# A minibinder for the lsy-12 HAT domain

The target is the MYST-type HAT domain of histone acetyltransferase lsy-12 from *Caenorhabditis elegans*.

Target sequence: EQARLPERIHFGAFIMKTWYGSPFPAEFINVKKLFICEFCFFYARSDEIMQNHAKKCMLRAPPGLEIYRKGDISVFEVDGRLQKEYCQTLCLVSRMFLESKTVFYDTEPFFFYIVTINDDIGCHFAGYFSKEKYEPDVNNLSCIMTLPCYQEMGLGRFLIDISYALSRKEKWFGGPEQPLSELGRKAYGGYWRTTIASCLGRLKDELEFGSGISIKMIADDTGVNCHDILEVVCSLGWAKPVDPDEKNHYKLEWDVDWDMVSIILRESEASKETKVQYDPECLDWVP

Starting binder sequence: MEEVKLNLFDIEYDIELIMELSGLSKEQAKMVWRRIQGKAGLEIEDGYLSISLEEFKKVVEKVRE

Predicted complex (target, then binder):
Amino acid sequence: EQARLPERIHFGAFIMKTWYGSPFPAEFINVKKLFICEFCFFYARSDEIMQNHAKKCMLRAPPGLEIYRKGDISVFEVDGRLQKEYCQTLCLVSRMFLESKTVFYDTEPFFFYIVTINDDIGCHFAGYFSKEKYEPDVNNLSCIMTLPCYQEMGLGRFLIDISYALSRKEKWFGGPEQPLSELGRKAYGGYWRTTIASCLGRLKDELEFGSGISIKMIADDTGVNCHDILEVVCSLGWAKPVDPDEKNHYKLEWDVDWDMVSIILRESEASKETKVQYDPECLDWVP
Amino acid sequence: MEEVKLNLFDIEYDIELIMELSGLSKEQAKMVWRRIQGKAGLEIEDGYLSISLEEFKKVVEKVRE
Repeated sequence: EQARLPERIHFGAFIMKTWYGSPFPAEFINVKKLFICEFCFFYARSDEIMQNHAKKCMLRAPPGLEIYRKGDISVFEVDGRLQKEYCQTLCLVSRMFLESKTVFYDTEPFFFYIVTINDDIGCHFAGYFSKEKYEPDVNNLSCIMTLPCYQEMGLGRFLIDISYALSRKEKWFGGPEQPLSELGRKAYGGYWRTTIASCLGRLKDELEFGSGISIKMIADDTGVNCHDILEVVCSLGWAKPVDPDEKNHYKLEWDVDWDMVSIILRESEASKETKVQYDPECLDWVP
Repeated sequence: MEEVKLNLFDIEYDIELIMELSGLSKEQAKMVWRRIQGKAGLEIEDGYLSISLEEFKKVVEKVRE
């Protein structure tokens, strides 16, 4: 496996080792160190070229509509049709940190939701997810990536939260495009476990008054689609299909491990000290 | 039948049922299945998801386009 090129990128104030290669145009195919403007995604083979660009570049935020702002965190909606070059380069950059990304140039069907960390210089790109424009009912997220230099801040979960918030505003139970990568499976597994555990905690009083747990209760509360909920609760052993009735209909038996729910919620609460949190009051978006 | 019931535990059964009721290809039936999973307001009981035949036909027509 010698084809991991570029090996490193210079991106704003950071130098990052790539995880995978990316299919940059032929004149860049053998470049080991690539320089990328963090604001407009202009890229170059040398520091000198990038320094000259930096003196002239006027862009200080993603070229899109700001839909979220809290503190120094913003999210911008960037149209893959209107900002084709930016989004295509974003796809090339994201491939360096995503093992199996196949769409790089056909960006027109997508919106790109970009999270930035802001300071006096500008809104610094930290990660994104993409979402199809014309069939929002099918998936609320296609690709997601956070830059290694901004990992450990909870931006992945934050972006997933945004994707589900959009689904809830669209009045649809959502979920990511399938199949998930290995990293995607782990990220969503963690997200779903915490989200469903929180839901069960909120519904506990209803459950004590004789209301049974149902997939619909969880879907209505969380916006997570039914299949994803079922898969998670079954994998945790919190629900299982039991003997069919005489019409061959399965019943869903619930046996929630409330000790595990408590553990999940404590770990989630502890992480809030150091992780970016989604605040629904700071989202300004309509479908 | 006045409603379609999908078994959340048996996706292959669901896909075949959708194909039989709609005449769609397997790939199109998977799209119908995915869209039904996302529809808010459907009845869900004991791992079964129920959609009226009227709503089912609307989803089928949207996928056919």

All structures and outcomes here are a model's predictions, plausible but untested by experiment.

## Helix 2 and the binder's loops

After M31F, the binder is predicted to show about the same affinity as the parent sequence, here the starting design. Neither side chain at this helix 2 position touches the target steadily, although binder F9 picks up the target's Y250. M31 stays.

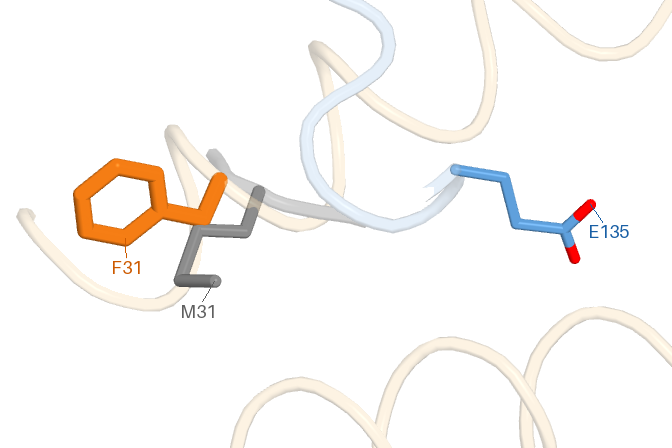
M31F and target E135, with the old side chain gray, the new one orange and target residues blue. These views use one predicted model apiece and draw its polar contacts as dashes; some don't hold up in repeat predictions, and the text doesn't count them.

Predicted binding improves with Q37L and K39R together. At the end of helix 2, position 37 trades a hydrogen bond to the target's H227 backbone for packing against V138, N225 and H227. In the next loop, arginine rests on target W172 as lysine does. Added nonpolar contact may outweigh losses at binder R35 and A40, but neither replacement can be credited alone. Both carry forward.

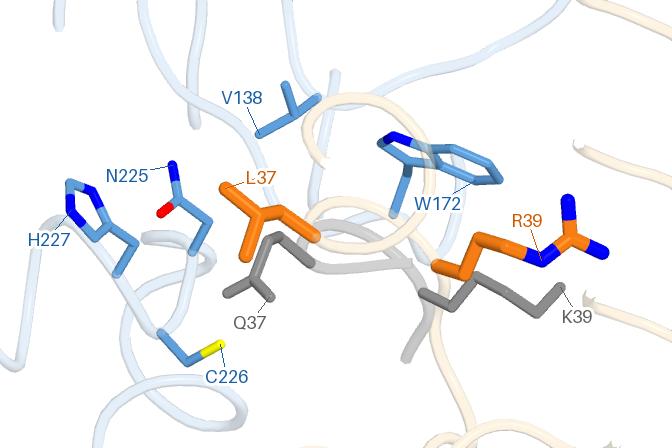
Q37L and K39R with target V138, W172, N225, C226 and H227.

If L8K is made, the parent sequence is expected to remain by far the better binder. This loop leucine lies against target C226 and L230, whereas the mutant cannot be placed reliably. Burying a charge on that hydrophobic patch is probably costly.

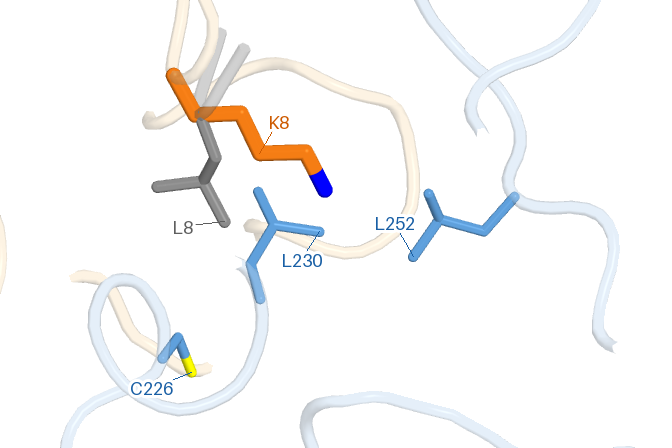
L8K with target C226, L230 and L252.

Per the model, D46E moves predicted binding downward. Both acids, in the loop between strands 2 and 3, lie against target K251 and hydrogen-bond to the L252 backbone. Binder Y48 loses its packing against target Y250, however, so the longer side chain may disturb the local fit.

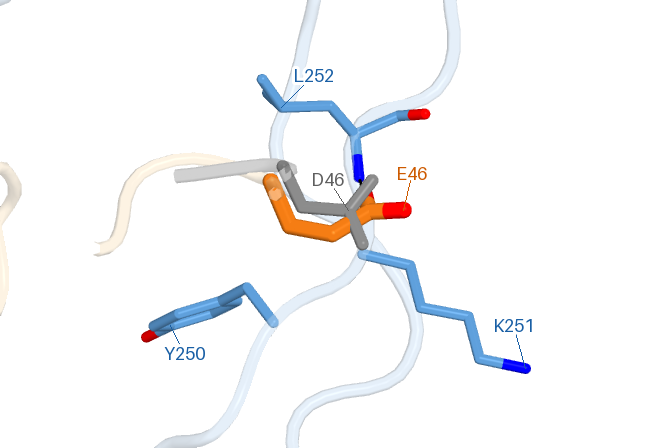
D46E with target Y250, K251 and L252.

The G38N mutant is predicted to outbind the parent sequence. Glycine, closing helix 2, offers only backbone hydrogen bonds, to target W172 and F173. Asparagine keeps the F173 bond, packs against that residue and adds bonds to N225 and the backbone of D137 and V138. Its amide, both donor and acceptor, seems well suited to bridging these target loops. Binder M31 and R34 also gain contacts, while L37 lets go of target V138. N38 is retained.

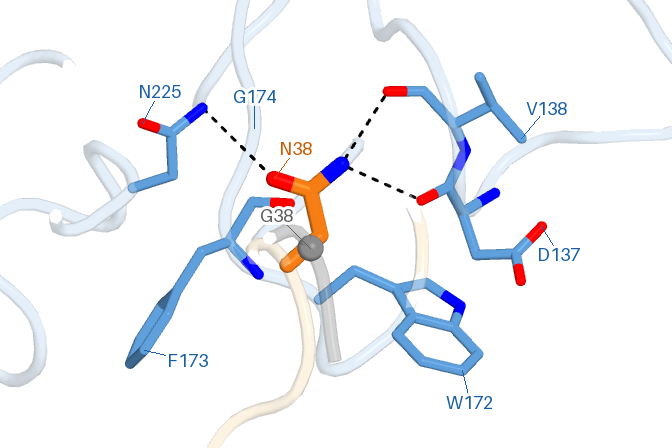
G38N with target D137, V138, W172, F173 and N225.

## Strand 3 and the surfaces around target V138 and L252

The Y48T mutant is predicted to bind more tightly than the parent sequence. Tyrosine, on strand 3, lies against target H249 and hydrogen-bonds to the N248 and Y250 backbone. Threonine only grazes H249, but binder G47 now forms a backbone-to-backbone bond with Y250. The smaller, strand-favoring residue may let the main chains approach, and it joins the parent sequence.

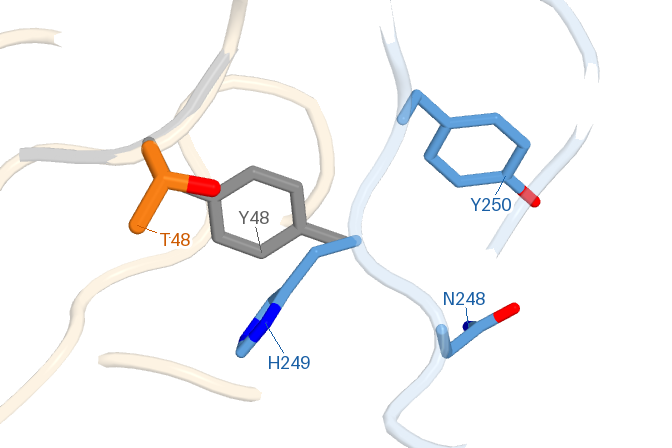
Y48T with target N248, H249 and Y250.

After R34A and D46P, the binder shows a large predicted loss of affinity. No dependable bound structure emerges. Alanine cannot supply the hydrogen bonds from helix 2 arginine to target N139 and the V138, G175 and P176 backbone. Proline constrains the loop and cannot donate a hydrogen bond where D46 meets target L252. Either change could be responsible.

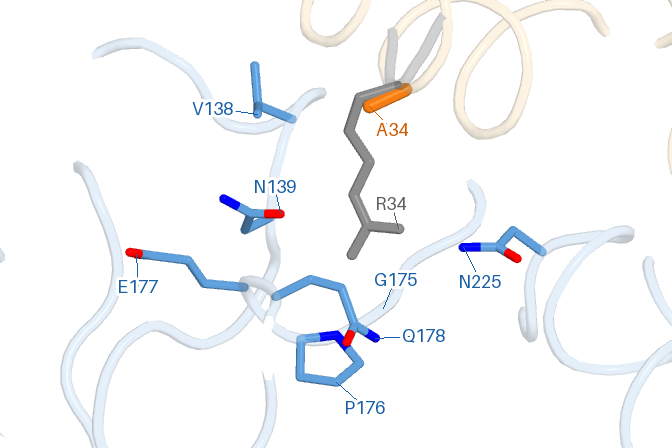
R34A, laid onto the parent sequence's pose, with target V138, N139, G175 and P176.

Binding with M31L and L37Y is, by prediction, sharply reduced. M31 by now packs against target V138, which leucine hardly reaches. Tyrosine keeps position 37 against target H227, while binder N7 loses its bond to the target's N248 backbone. A bulky ring might shift the binder, but these modest contact changes do not explain so large a drop.

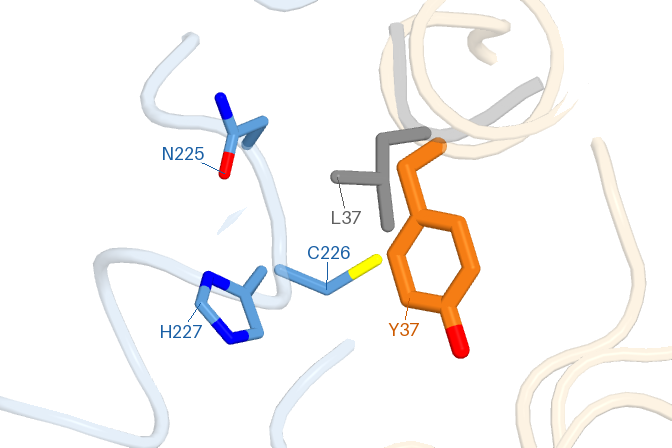
L37Y with target N225, C226 and H227.

With F9W, the parent sequence is predicted to stay the better binder. Both rings at this loop position contact target L230, P241, Y250 and L252, so the contacts give no explanation. The indole may simply fit this largely hydrophobic site less well.

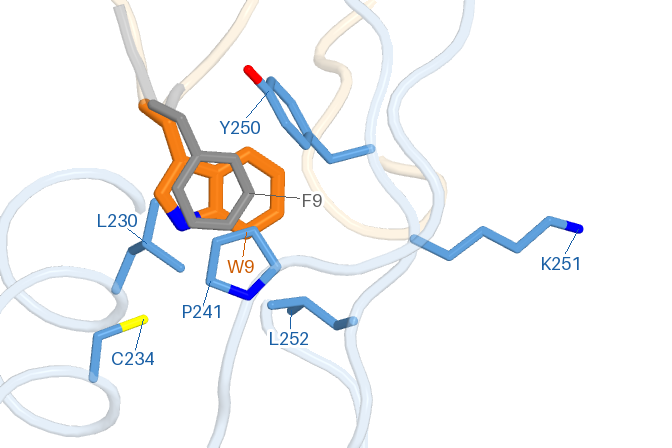
F9W with target L230, P241, Y250 and L252.

Per the model, N38A with R39K lowers predicted binding. Alanine touches target D137 and keeps the backbone bond to F173, but loses asparagine's bonds to D137, V138 and N225. Lysine only brushes target W172. Both sites lose contact, so the cost cannot be assigned to one.

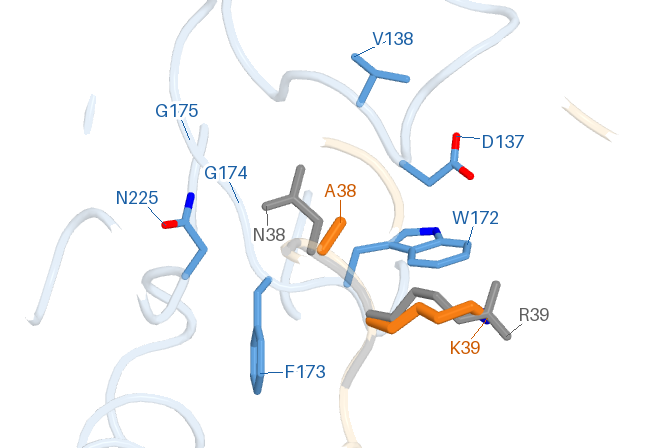
N38A and R39K with target D137, V138, W172, F173 and N225.

The binder with F9Y and D46T is predicted to fall far short of the parent sequence. Its placement on the target becomes uncertain. Tyrosine would bring a hydroxyl among target L230, P241 and L252, while branched threonine may not reproduce aspartate's fit against K251 and L252. Either could be disruptive.

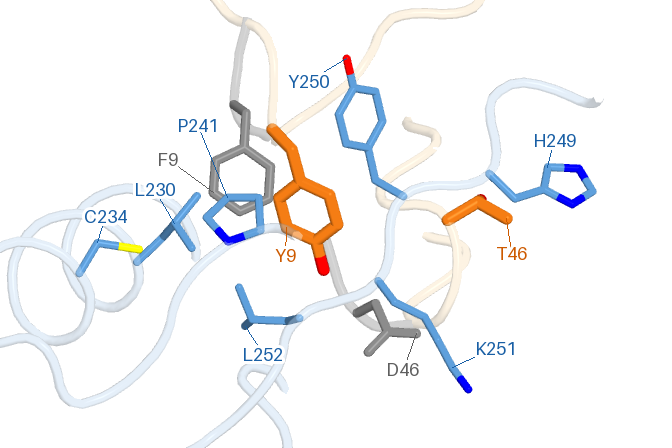
F9Y and D46T with target L230, P241, Y250, K251 and L252.

## Helix 2 and the target's W172 and H227 regions

The L37A mutant is expected to bind far less tightly than the parent sequence. Leucine packs against target H227, whereas alanine only skims F173, N225 and C226. This single replacement suggests that position 37 needs enough side chain to reach the histidine.

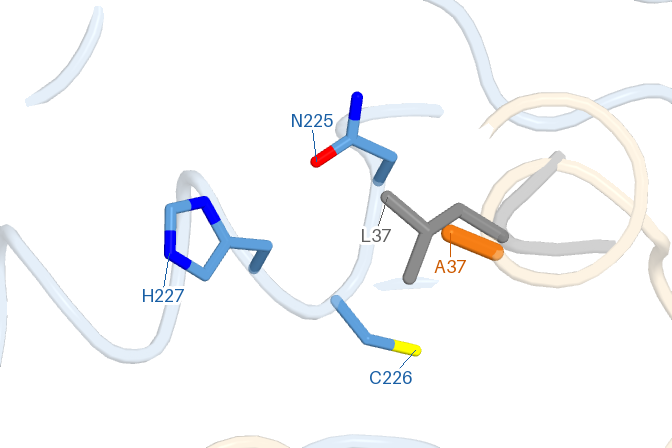
L37A with target N225, C226 and H227.

After R35F and I44F, the modelled affinity drops steeply. The mutant has no well-defined binding mode. Phenylalanine cannot replace the salt bridges from helix 2 arginine to target E135 and D137. On strand 2, a ring may crowd the spot where isoleucine meets target I215, K216 and C226. The two effects cannot be separated.

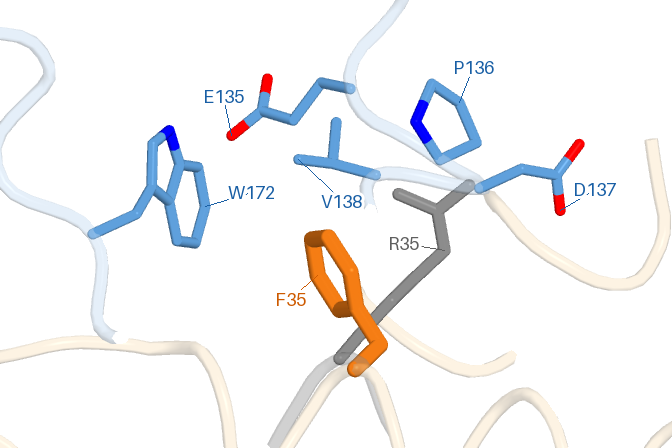
R35F with target E135, D137, V138 and W172.

Predicted binding is reduced with N38S and A40P. Serine keeps hydrogen bonds to the target's D137 and F173 backbone but not to V138 or N225. Proline, in the following loop, contacts target W172 as well as F173. The thinner bonding network is a plausible cause, as with N38A, though proline's rigidity may contribute.

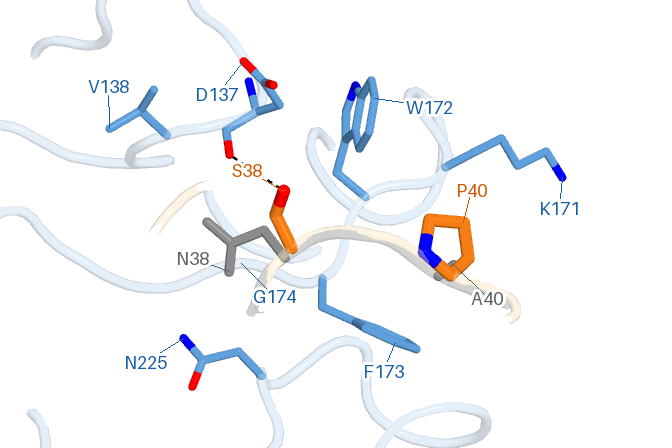
N38S and A40P with target D137, V138, W172, F173 and N225.

If W33Y and R39E are made, the parent sequence is expected to be much the stronger binder. Tryptophan on helix 2 rests against target H227, which tyrosine scarcely touches. Glutamate still meets target W172, but binder N38 loses its bond to target N225. The smaller ring and the reversed charge are both suspects.

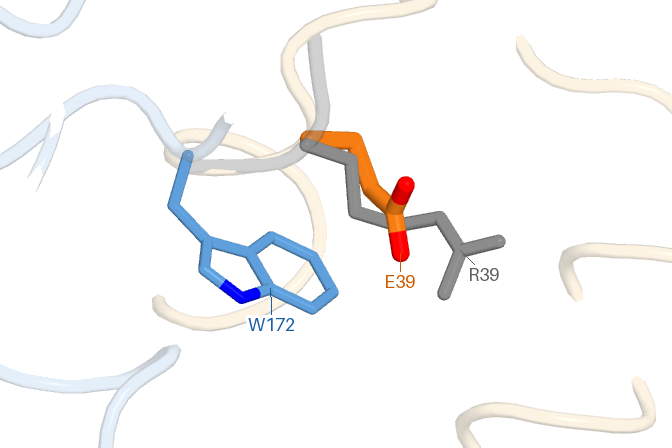
R39E with target W172.

Per the model, A40S with G41D moves predicted binding upward. Serine preserves alanine's packing against target F173 and adds a hydrogen bond to the K171 backbone. The backbones of binder S40 and L42 now bond to target K216. Aspartate, like glycine, only grazes that lysine, though its charge may help. The pair appears to anchor this loop better, and both are kept.

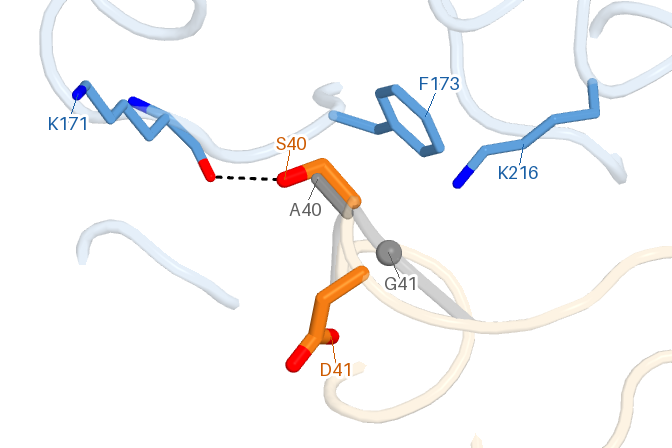
A40S and G41D with target K171, F173 and K216.

The R39L mutant is predicted to underperform the parent sequence. Leucine still lies against target W172, but binder R34 loses its packing on target V138 and N38 its bond to N225. The latter also disappears in the glutamate mutant, suggesting that arginine helps position its neighbors.

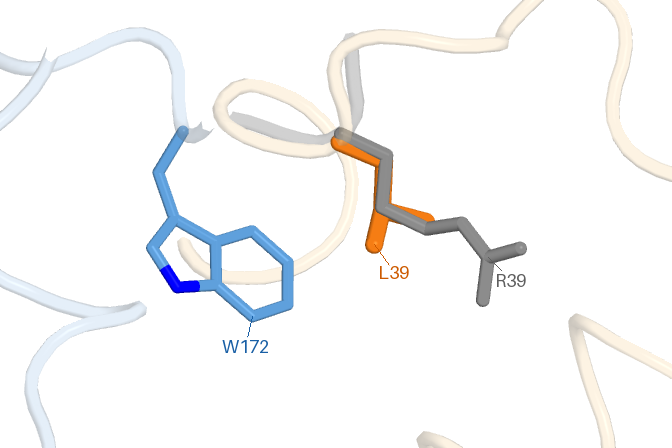
R39L with target W172.

## The whole interface

The best design carries Q37L, G38N, K39R, A40S, G41D and Y48T. It is predicted to bind far better than the starting design, with a confidently modelled interface.

Final binder sequence: MEEVKLNLFDIEYDIELIMELSGLSKEQAKMVWRRILNRSDLEIEDGTLSISLEEFKKVVEKVRE

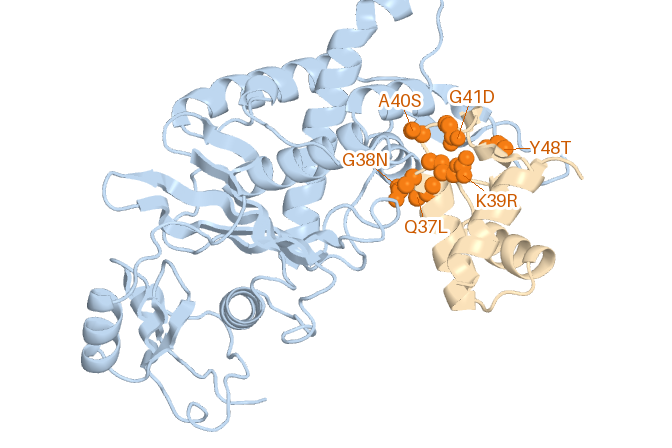
The final complex, with the target pale blue, the binder pale orange and side chains that differ from the start as orange spheres.

The predictions favor nonpolar packing around the target's C226, H227 and L230, with leucine at binder positions 8 and 37 and phenylalanine at 9. W33 and I44 add to this surface, though each is changed only as part of a pair.

Against the target's loops, they favor polar groups: asparagine at binder position 38 bridging D137, V138 and N225, arginine at 39 on W172, and the S40 and D41 pair near K171 and K216. Binder R34 and R35, also tested only in double mutants, supply hydrogen bonds and salt bridges around target E135 to N139. Along target Y250 to L252, the preference is for aspartate at binder position 46 and a compact threonine at 48, with G47 bonding backbone to backbone.

The clearest things to avoid in the binder, by these predictions, are lysine at 8 and alanine at 37, followed by tryptophan at 9, glutamate at 46 and leucine at 39.